# Case Study: A Nanobody Against an Hpt Domain

The target is an Hpt domain-containing protein from unclassified Lachnospiraceae.

Target sequence: MTLREFYDKNGSLDSMMATIPSEAAILRLLGMLTKDETLEELKNAVEANDAPLAFRAAHTLKGTLMNLQITGVQKKASDVTEALRNASSVDEAAMLLPILEEDYHDMMEDLKELLASSAS

Starting nanobody, numbered sequentially along the chain: QVQLVESGGGLVQAGGSLRLSCGASGTPVSRLIMGWYRQASGKQRELVASILRDGSTRYADSVKGRFTISRDNAKNTVYLQMNSLKPEDTAVYYCKAILRLRRGLPHYWGQGTQVTVSS

Folding the sequences together gives this model.
């Protein structure tokens, strides 16, 4: 999988290149995403019914995906963020979270394939 | 242990109606957060409709005004009434429940039921 193929499926390479005009730099930033724990923090906060903590995790995840121009998954993170904004419980977000998790997992599988191809 | 069984899927002409049923066992449906998801071939799964424990409902924009989620506590069942069906509504439809415990938030899925809308 090439960087172009990854972004054709998951976002916008042109938008990412407009901000960071270096494929090597983009690949390093994407590599950092494989170590990101924000989705796990979001899942844990939702399980604990901690809406303020869940909101902060969802908002952080949305921002990270936006900065990397991973627009498909970013939209799902935004939906979860809005369900948690000033929420008294996590219940609505808990219904949206499986959709975000599936999309994030699919993107992460593509990313791992991209990075494996780039490391050889 | 909560179990969910969907029924009511099938083949229908465009403009027609179907009612999906999701029978729950293991706990009263009034204690569950429940919803319907769908996945069309080659597409990502989407949340179609949900009903929260207080009875409030949520709908995807694509189905607002055409689909209605409801809950029958006596039959321990959640329904999705689908009216004015379109070919774009063709998908496998999944019932889902979330049970809030004092510790934990277990998720339960049904097996899925196919809805096919022919033009």
């Amino acid at each position: 999988m090439t960087l172009r193929e990854f972004y054709d499926k998951n976002g916008s390479l042109d938008s990412m290149m407009a901000t960071i005009p270096s494929e090597a730099a983009i690949l390093r930033l994407l590599g950092m995403l494989t170590k990101d724990e924000t989705l796990e923090e979001l899942k844990n906060a939702v399980e604990a019914n901690d809406a303020p903590l869940a909101f902060r995790a969802a908002h952080t995840l949305k921002g990270t995906l936006m900065n990397l121009q991973i627009t498909g998954v970013q939209k799902k993170a935004s939906d979860v963020t809005e369900a948690l904004r000033n929420a008294s419980s996590v219940d609505e977000a808990a219904m949206l979270l499986p959709i975000l998790e599936e999309d994030y997992h699919d993107m992460m599988e593509d990313l791992k394939e991209l990075l494996a191809s780039s490391a050889s | 242990q909560v179990q969910l069984v969907e029924s009511g899927g099938g083949l229908v002409q465009a403009g027609g109606s179907l009612r999906l049923s999701c029978g729950a066992s293991g706990t009263p449906v009034s204690r569950l957060i429940m919803g319907w998801y769908r996945q069309a071939s080659g597409k990502q799964r989407e949340l179609v409709a949900s009903i929260l424990r207080d009875g409030s409902t949520r709908y995807a924009d694509s189905v607002k005004g055409r689909f209605t989620i409801s809950r029958d506590n006596a039959k321990n069942t959640v329904y999705l009434q689908m009216n004015s069906l379109k070919p774009e509504d063709t998908a496998v439809y999944y019932c889902k429940a979330i049970l809030r415990l004092r510790r934990g938030l277990p998720h339960y899925w049904g097996q899925g039921t196919q809805v096919t809308v022919s033009s």

The structures here are modelled, and so is every verdict on binding: no measured affinities stand behind them.

## R31S

The first mutation replaces R31, in CDR1 of the starting nanobody, with serine. Variant R31S is predicted to behave as an improved binder. Neither the arginine nor the serine makes a steady contact with the target. The one recorded gain is elsewhere, where the binder's L52, in CDR2, now lies against the target's D91. That is a thin basis for the gain, and the contacts do not really explain it. R31S is carried forward, making this the best design so far.

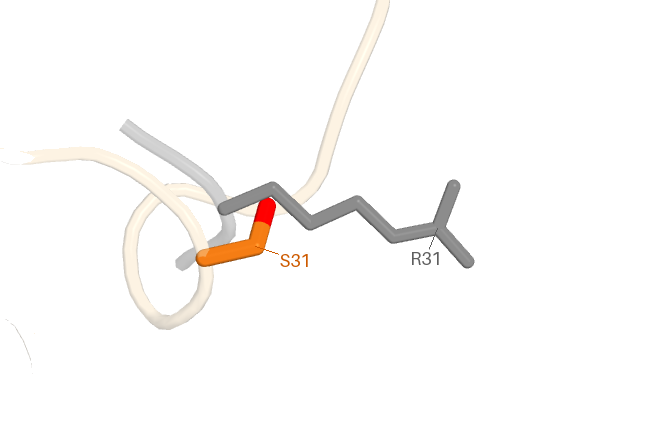
Close-up of R31S, with the old side chain in gray and the new one in orange; no target residue, which would be blue, is close enough to be drawn. These views use one predicted model apiece and draw its polar contacts as dashes; some don't hold up in repeat predictions, and the text doesn't count them.

## S50Y + R100N

Two mutations arrive together: S50Y in CDR2 and R100N in CDR3. If S50Y + R100N goes ahead, the best design so far can expect to be matched as a binder of the target. S50 touches only the target's M95, whereas Y50 reaches M95, L96 and E92, with a hydrogen bond to E92. At position 100, the arginine's salt bridge with the target's D91 gives way to asparagine's hydrogen bonds to N49 and D91. L52 loses its contact with D91. A plausible reading is that the new polar contacts roughly repay the lost charge pairing, but the pair cannot show what each mutation does alone. Neither is kept.

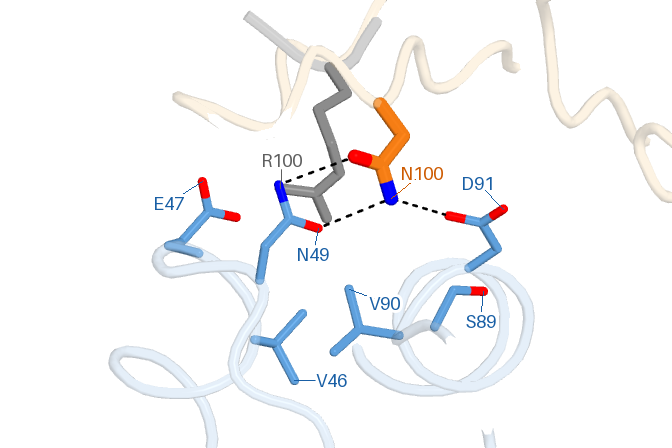
Close-up of R100N, with the target's V46, E47, N49, S89, V90 and D91 drawn.

## S50Y + L105T

S50Y returns, now paired with L105T in CDR3. The complex formed by the target and the binder bearing S50Y + L105T is likely far looser than with the best design so far. Y50 again forms its hydrogen bond to the target's E92 and rests against E92 and M95. L105 only grazes the target's V46, E47 and A94, and T105 gains a hydrogen bond from its own backbone to E47. R58, in CDR2, loses its packing against E92. Threonine is smaller and more polar than leucine, which may suit this spot poorly, though the pair leaves the blame undivided. Both mutations are dropped.

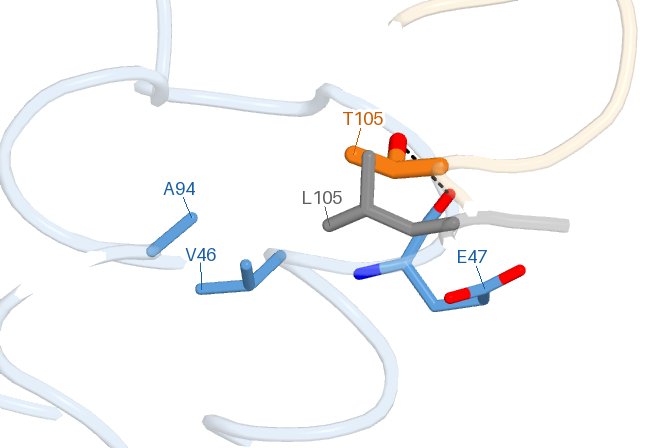
Close-up of L105T, with the target's V46, E47 and A94 drawn.

## S50Y

Here the CDR2 mutation S50Y stands alone. S50Y, applied to this binder, is predicted to yield a looser binder of the target. This happens even though the tyrosine hydrogen-bonds to the target's E92 and covers both E92 and M95, where serine met only M95. Q44, in the framework, also gains a hydrogen bond to the target's D106. The only listed loss is L52's contact with D91, which may be part of the cost, but the contacts do not settle the matter. The mutation is not kept, and the best design so far still differs from the start only by R31S.

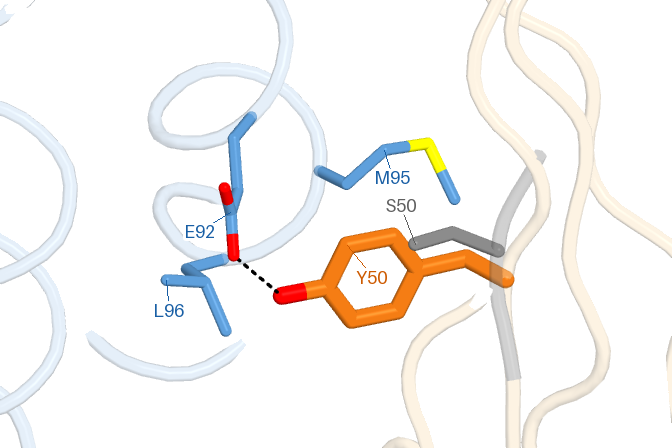
Close-up of S50Y, with the target's E92, M95 and L96 drawn.

## L105T

The CDR3 mutation L105T is now tried by itself. With L105T in place, the binder is predicted to underperform the best design so far by a wide margin. The leucine has only glancing contact with the target's V46, E47 and A94, and for the threonine the model settles on no reliable placement, so there are no new contacts to compare. The single mutation does show that S50Y is not needed for the predicted collapse. The likeliest reason is that threonine gives up leucine's larger, greasier side chain. L105 stays.

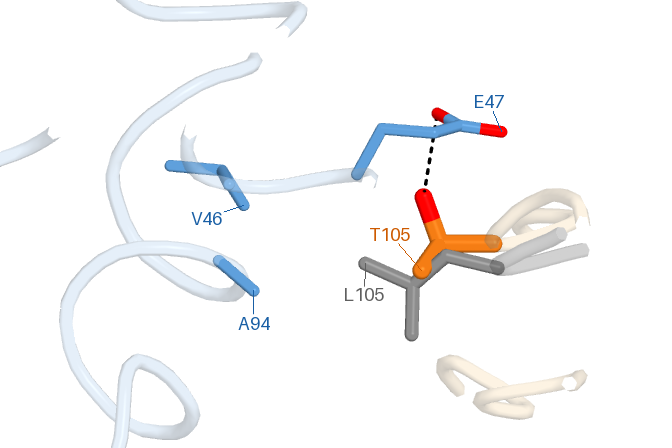
Close-up of L105T, with the target's V46, E47 and A94 drawn.

## R53F

R53 sits in CDR2 and forms a salt bridge with the target's D91; the mutation makes it phenylalanine. Variant R53F is predicted to behave as a binder equivalent to the best design so far. F53 cannot pair with a negative charge, but it still lies against D91. Contact with the flat aromatic ring may make up for the lost salt bridge, which would mean that charge at this position is useful but not essential. With no predicted advantage, the mutation is left behind and R53 remains.

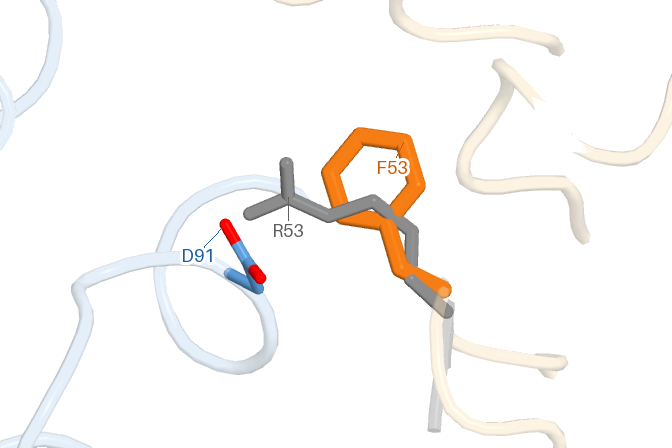
Close-up of R53F, with the target's D91 drawn.

## I33S + S50Y

S50Y comes back in CDR2, this time with I33S in CDR1. If I33S + S50Y goes ahead, the best design so far is expected to be outperformed as a binder of the target. I33 rests against the target's D91 and M95, and S33 only brushes them. Y50 meanwhile hydrogen-bonds to E92 and spreads over E92, M95 and L96. K96, in CDR3, gains a hydrogen bond to the backbone of A94, while L47 and L52 each lose a contact. Since S50Y alone is predicted to weaken binding, the small serine at 33 may be what lets the bulky tyrosine fit well, although I33S has not been tried alone. Both mutations are carried forward, joining R31S.

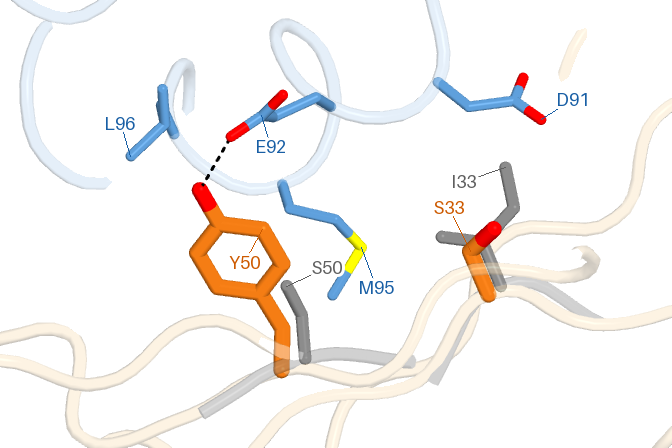
Close-up of I33S + S50Y, with the target's D91, E92, M95 and L96 drawn.

## R100N

The CDR3 mutation R100N is now applied to the design that carries S33 and Y50. The complex formed by the target and the binder bearing R100N is likely tighter than with the best design so far. R100 has a salt bridge with the target's D91 and a hydrogen bond to S89; N100 instead hydrogen-bonds to N49 and D91. S33 gains both a hydrogen bond to D91 and packing against it, and L52 touches D91 again. Y37, in the framework, gives up its packing on M95. Asparagine is short, neutral and polar, and its amide may serve N49 and D91 together better than a long charged arginine does. R100N is carried forward.

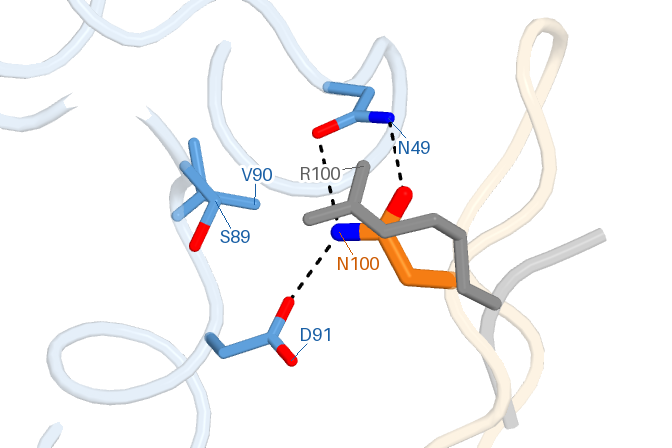
Close-up of R100N, with the target's N49, S89, V90 and D91 drawn.

## G35Y + R58I

This design changes G35 in CDR1 to tyrosine and R58 in CDR2 to isoleucine. G35Y + R58I, applied to this binder, is predicted to yield a far looser binder of the target. G35 sits close to the target's M95 with little real contact, and R58 holds a salt bridge with E92. Neither replacement is placed reliably by the model. Isoleucine cannot form that salt bridge, and tyrosine is vastly larger than glycine, so either mutation could be responsible. Both are dropped.

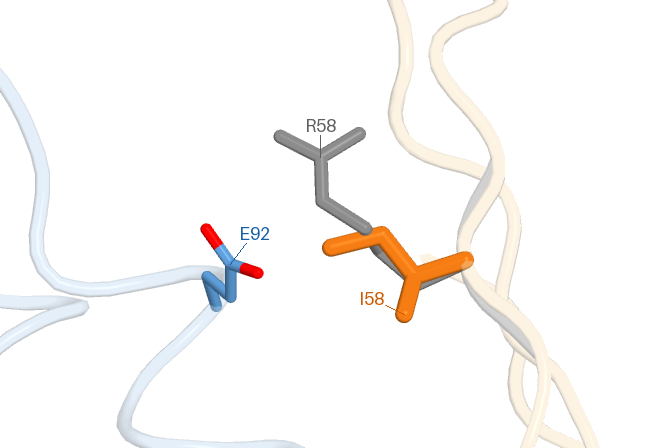
Close-up of R58I, with the variant laid onto the earlier design's pose and the target's E92 drawn.

## K96P

K96, in CDR3, becomes proline. With K96P in place, the binder is predicted to match the best design so far. The lysine hydrogen-bonds to the backbone of the target's A94 and lies along P98; the proline has no steady contact at all. The whole pose shifts as well. S33 swaps its contacts with D91 for M95, Q44 loses its hydrogen bond to D103, I98 reaches P98, and R102 reaches E47. The new contacts may offset the lost ones, which would explain a level result. K96 is retained.

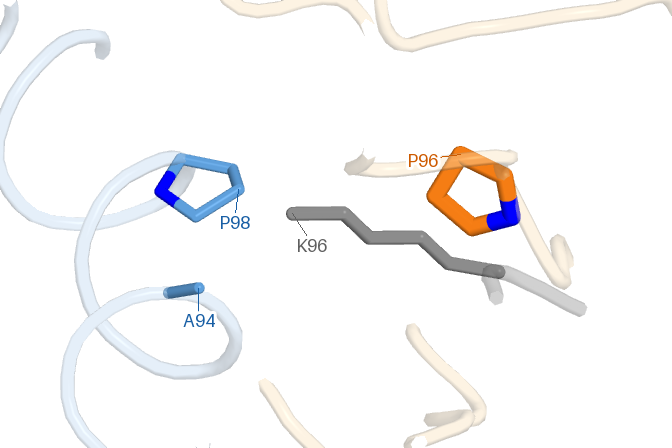
Close-up of K96P, with the target's A94 and P98 drawn.

## L105F

L105 in CDR3 is changed again, this time to phenylalanine. Variant L105F is predicted to behave as a badly compromised binder. In the current best design, L105 lies against the target's E47 and V90 and shares a backbone-to-backbone hydrogen bond with E47. F105 touches V90 and A94, but that hydrogen bond is gone. So are the contact between K96 and P98 and the hydrogen bond from L101's backbone to N49. Phenylalanine is greasy like leucine but bulkier, so size is the probable problem. L105 stays.

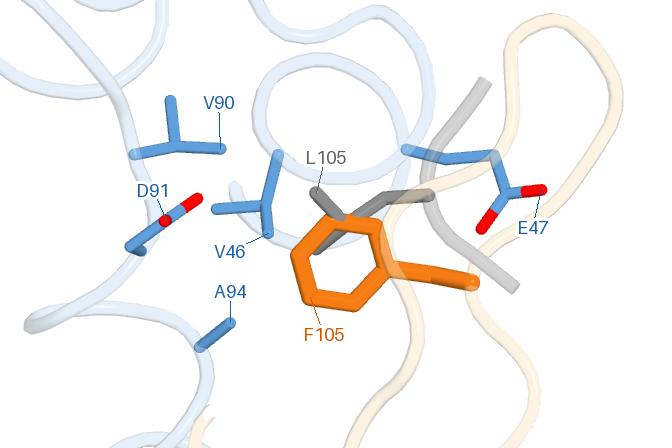
Close-up of L105F, with the target's V46, E47, V90, D91 and A94 drawn.

## L52K

In CDR2, L52 is replaced by lysine. If L52K goes ahead, the best design so far is expected to remain much the better binder of the target. L52 lies against the target's D91 and E92. K52 forms a salt bridge with E92 but loses the packing, and S33 no longer packs against D91. An extra positive charge looks attractive beside two acids, yet here it seems not to repay the loss of leucine's greasy contact. The mutation is rejected.

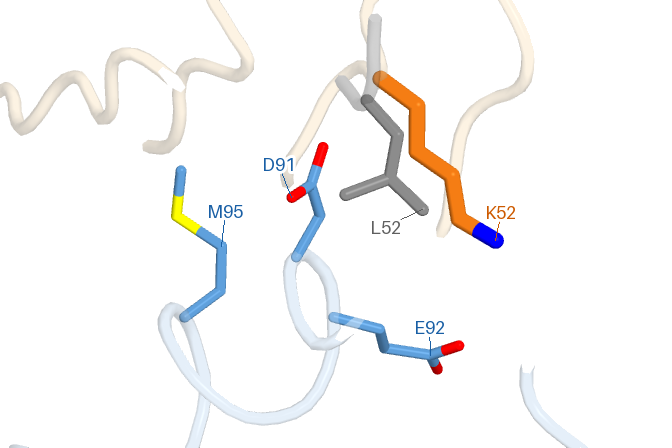
Close-up of L52K, with the target's D91, E92 and M95 drawn.

## M34G + L105I

M34G in CDR1 is paired with L105I in CDR3. The complex formed by the target and the binder bearing M34G + L105I is likely no different from the one with the best design so far. Position 34 only skims the target's M95 before and after. I105 lies against N49 and V90, without the backbone hydrogen bond to E47 that L105 has, and S33 loses its contacts with D91 while Y37 regains M95. Isoleucine is close to leucine in size and greasiness, which may be why it is tolerated, though M34G could be masking a cost. Neither mutation is kept.

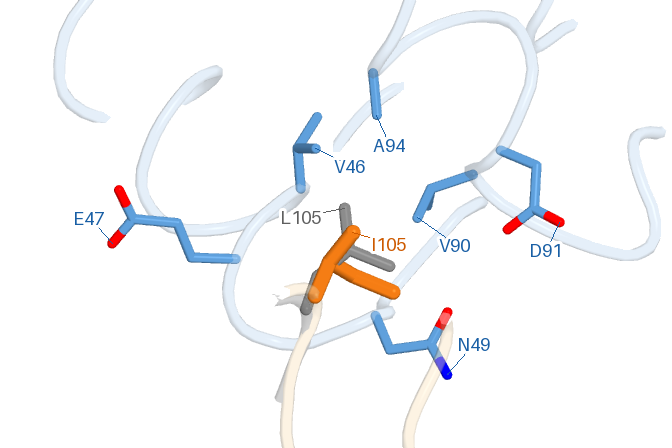
Close-up of L105I, with the target's V46, E47, N49, V90, D91 and A94 drawn.

## N100H

The asparagine at position 100, in CDR3, becomes histidine. N100H, applied to this binder, is predicted to yield a far looser binder of the target. N100 hydrogen-bonds to the target's N49 and D91; H100 keeps only the bond to D91, adding some packing there. S33 loses its contacts with D91, and I98 also comes away from it. Histidine is bulkier than asparagine, and that extra size may disturb this shared polar site. N100 is retained.

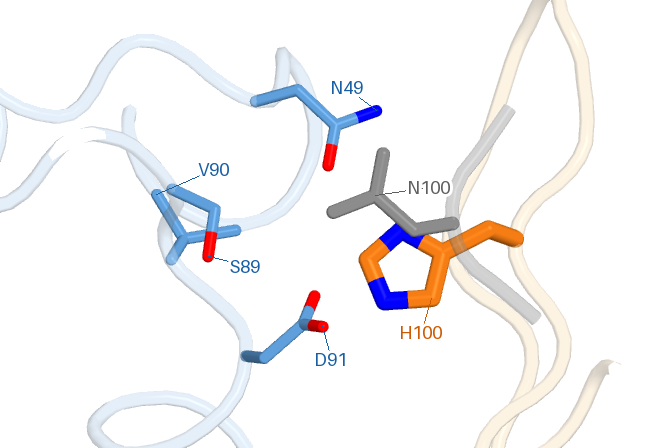
Close-up of N100H, with the target's N49, S89, V90 and D91 drawn.

## P106A

P106 lies in CDR3, next to L105, and is changed to alanine. With P106A in place, the binder is predicted to match the best design so far. Neither residue makes a steady contact with the target. Around them, Y37 gains packing on M95 and H107 on E47, while K96 loses its hydrogen bond to the backbone of A94 and S33 its packing on D91. A level outcome fits a side chain that does little at the interface itself. P106 stays.

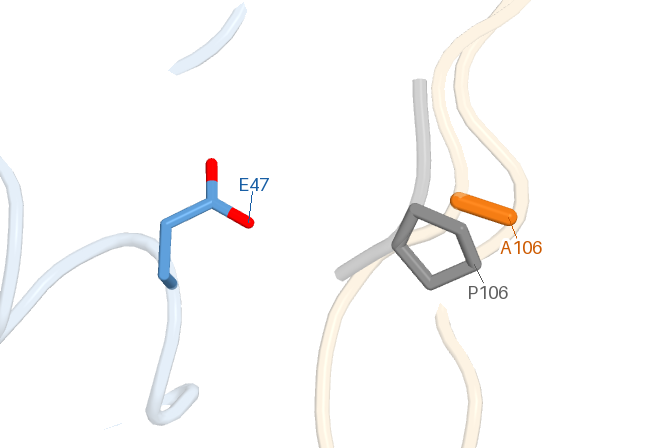
Close-up of P106A, with the target's E47 drawn.

## N100V + R102H

Two CDR3 positions change together, N100 to valine and R102 to histidine. Variant N100V + R102H is predicted to behave as a compromised binder. V100 still lies against the target's D91 but forms neither of asparagine's hydrogen bonds, to N49 and D91. R102 merely skirts N49, and H102 has no steady contact. L101's backbone also loses its hydrogen bond to N49. Valine has no polar group to offer at 100, which is the more visible loss, but R102H may contribute too. Both mutations are dropped.

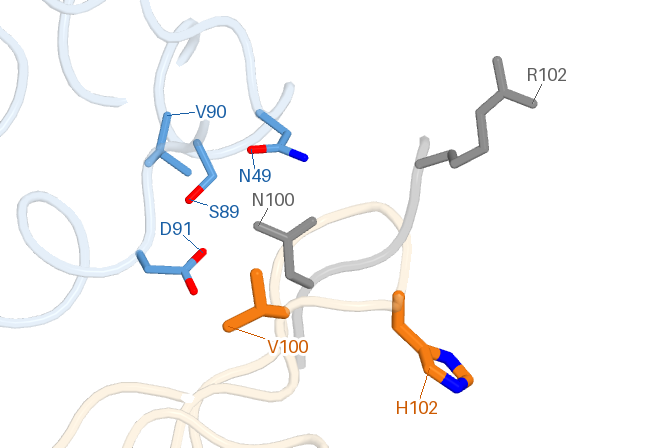
Close-up of N100V + R102H, with the target's N49, S89, V90 and D91 drawn.

## G104K

G104, in CDR3, becomes lysine. If G104K goes ahead, the best design so far is expected to be matched as a binder of the target. The glycine comes near the target's E47 without a firm contact; the lysine comes near E47, A48 and N49, equally loosely. R102's backbone gains a hydrogen bond to N49. Despite its charge, the lysine forms no salt bridge with E47 in the model, which may be why it brings no advantage. G104 remains.

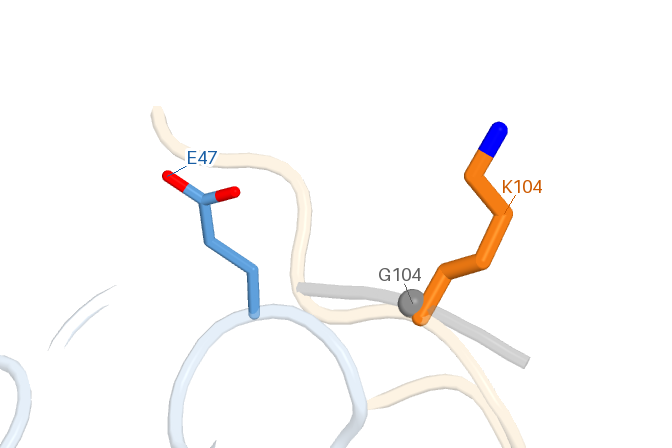
Close-up of G104K, with the target's E47 drawn.

## Y50L + L52Y

Two CDR2 positions change, Y50 to leucine and L52 to tyrosine. The complex formed by the target and the binder bearing Y50L + L52Y is likely far looser than with the best design so far. L50 keeps contact with the target's M95 but gives up the hydrogen bond to E92. Y52 leaves D91 and E92, hydrogen-bonds to the backbone of A94 and lies against P98, in a different overall pose. Leucine cannot replace tyrosine's hydrogen bond, though the changed pose and the paired mutations keep the cause uncertain. Both are rejected.

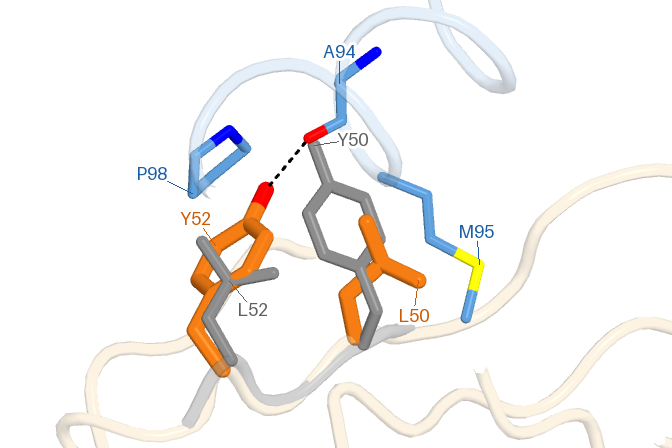
Close-up of Y50L + L52Y, with the old binder laid onto the new pose and the target's A94, M95 and P98 drawn.

## G35N

G35 in CDR1 is now changed alone, to asparagine. G35N, applied to this binder, is predicted to yield a far looser binder of the target. N35 gains packing on the target's M95, which the glycine only approaches. In exchange, Y37 loses its hydrogen bond to the backbone of M95, Q44 its bond to D103, and K96 its bond to the backbone of A94. Any side chain here is larger than glycine's, and the added bulk probably disturbs the neighboring contacts. G35 stays.

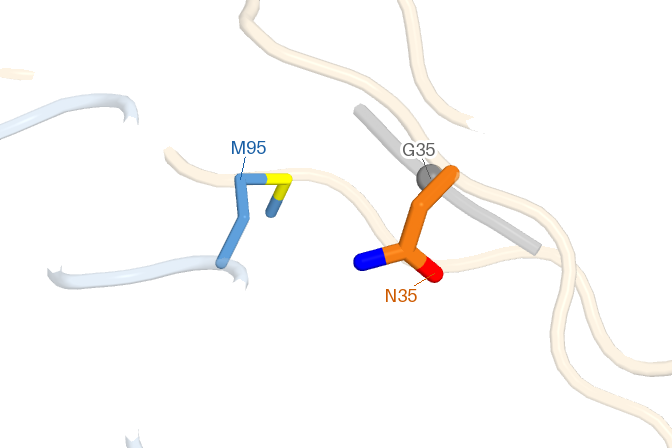
Close-up of G35N, with the target's M95 drawn.

## The Final Design

The overall best is the design carrying R31S + I33S + S50Y + R100N, predicted to bind far better than the starting nanobody.

Final sequence: QVQLVESGGGLVQAGGSLRLSCGASGTPVSSLSMGWYRQASGKQRELVAYILRDGSTRYADSVKGRFTISRDNAKNTVYLQMNSLKPEDTAVYYCKAILNLRRGLPHYWGQGTQVTVSS

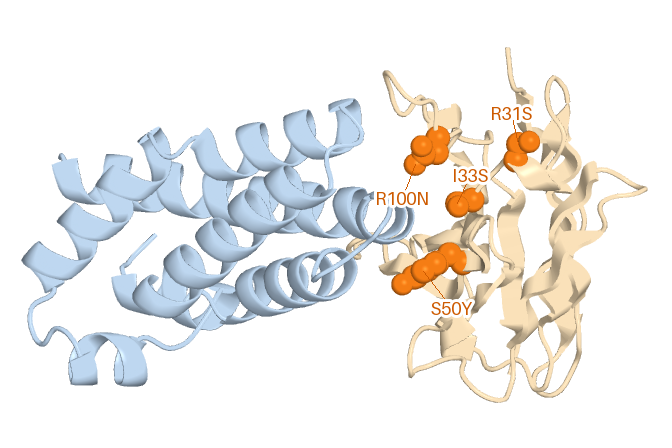
The whole final complex, with the target in pale blue, the binder in pale orange, and the side chains that differ from the start shown as orange spheres.

## What This Target Wants from a Binder

The target presents acids, D91 and E92, beside greasy residues such as M95, and the predictions favor a binder that answers both. At position 50, they favor tyrosine, which hydrogen-bonds to E92 and covers M95, but only in the right company: it is predicted to weaken the binder alone and to help alongside I33S. At position 100, they favor asparagine, which reaches both N49 and D91; histidine fares far worse, and valine fares worse in a pair.

Position 52 calls for a greasy side chain, since lysine is costly there even with a salt bridge to E92. Position 105 wants one of leucine's size: threonine and phenylalanine both fail badly, while isoleucine holds level alongside M34G. Position 35 is best left as glycine. At position 31, serine is favored over arginine, for reasons the contacts do not show.

Other positions are more forgiving. R53F, K96P, P106A and G104K all leave predicted binding about level, so even a visible salt bridge or hydrogen bond may be replaceable. R58 pairs with E92, but its value remains unproven because it was changed only together with G35. The framework residues Y37, Q44, R45 and L47 also line the modelled interface, and R45 forms a salt bridge with E102, but none of them was mutated.

The predictions therefore advise against adding charge merely because acids are nearby, against bulk at 35, and against judging a mutation by its own new contacts alone.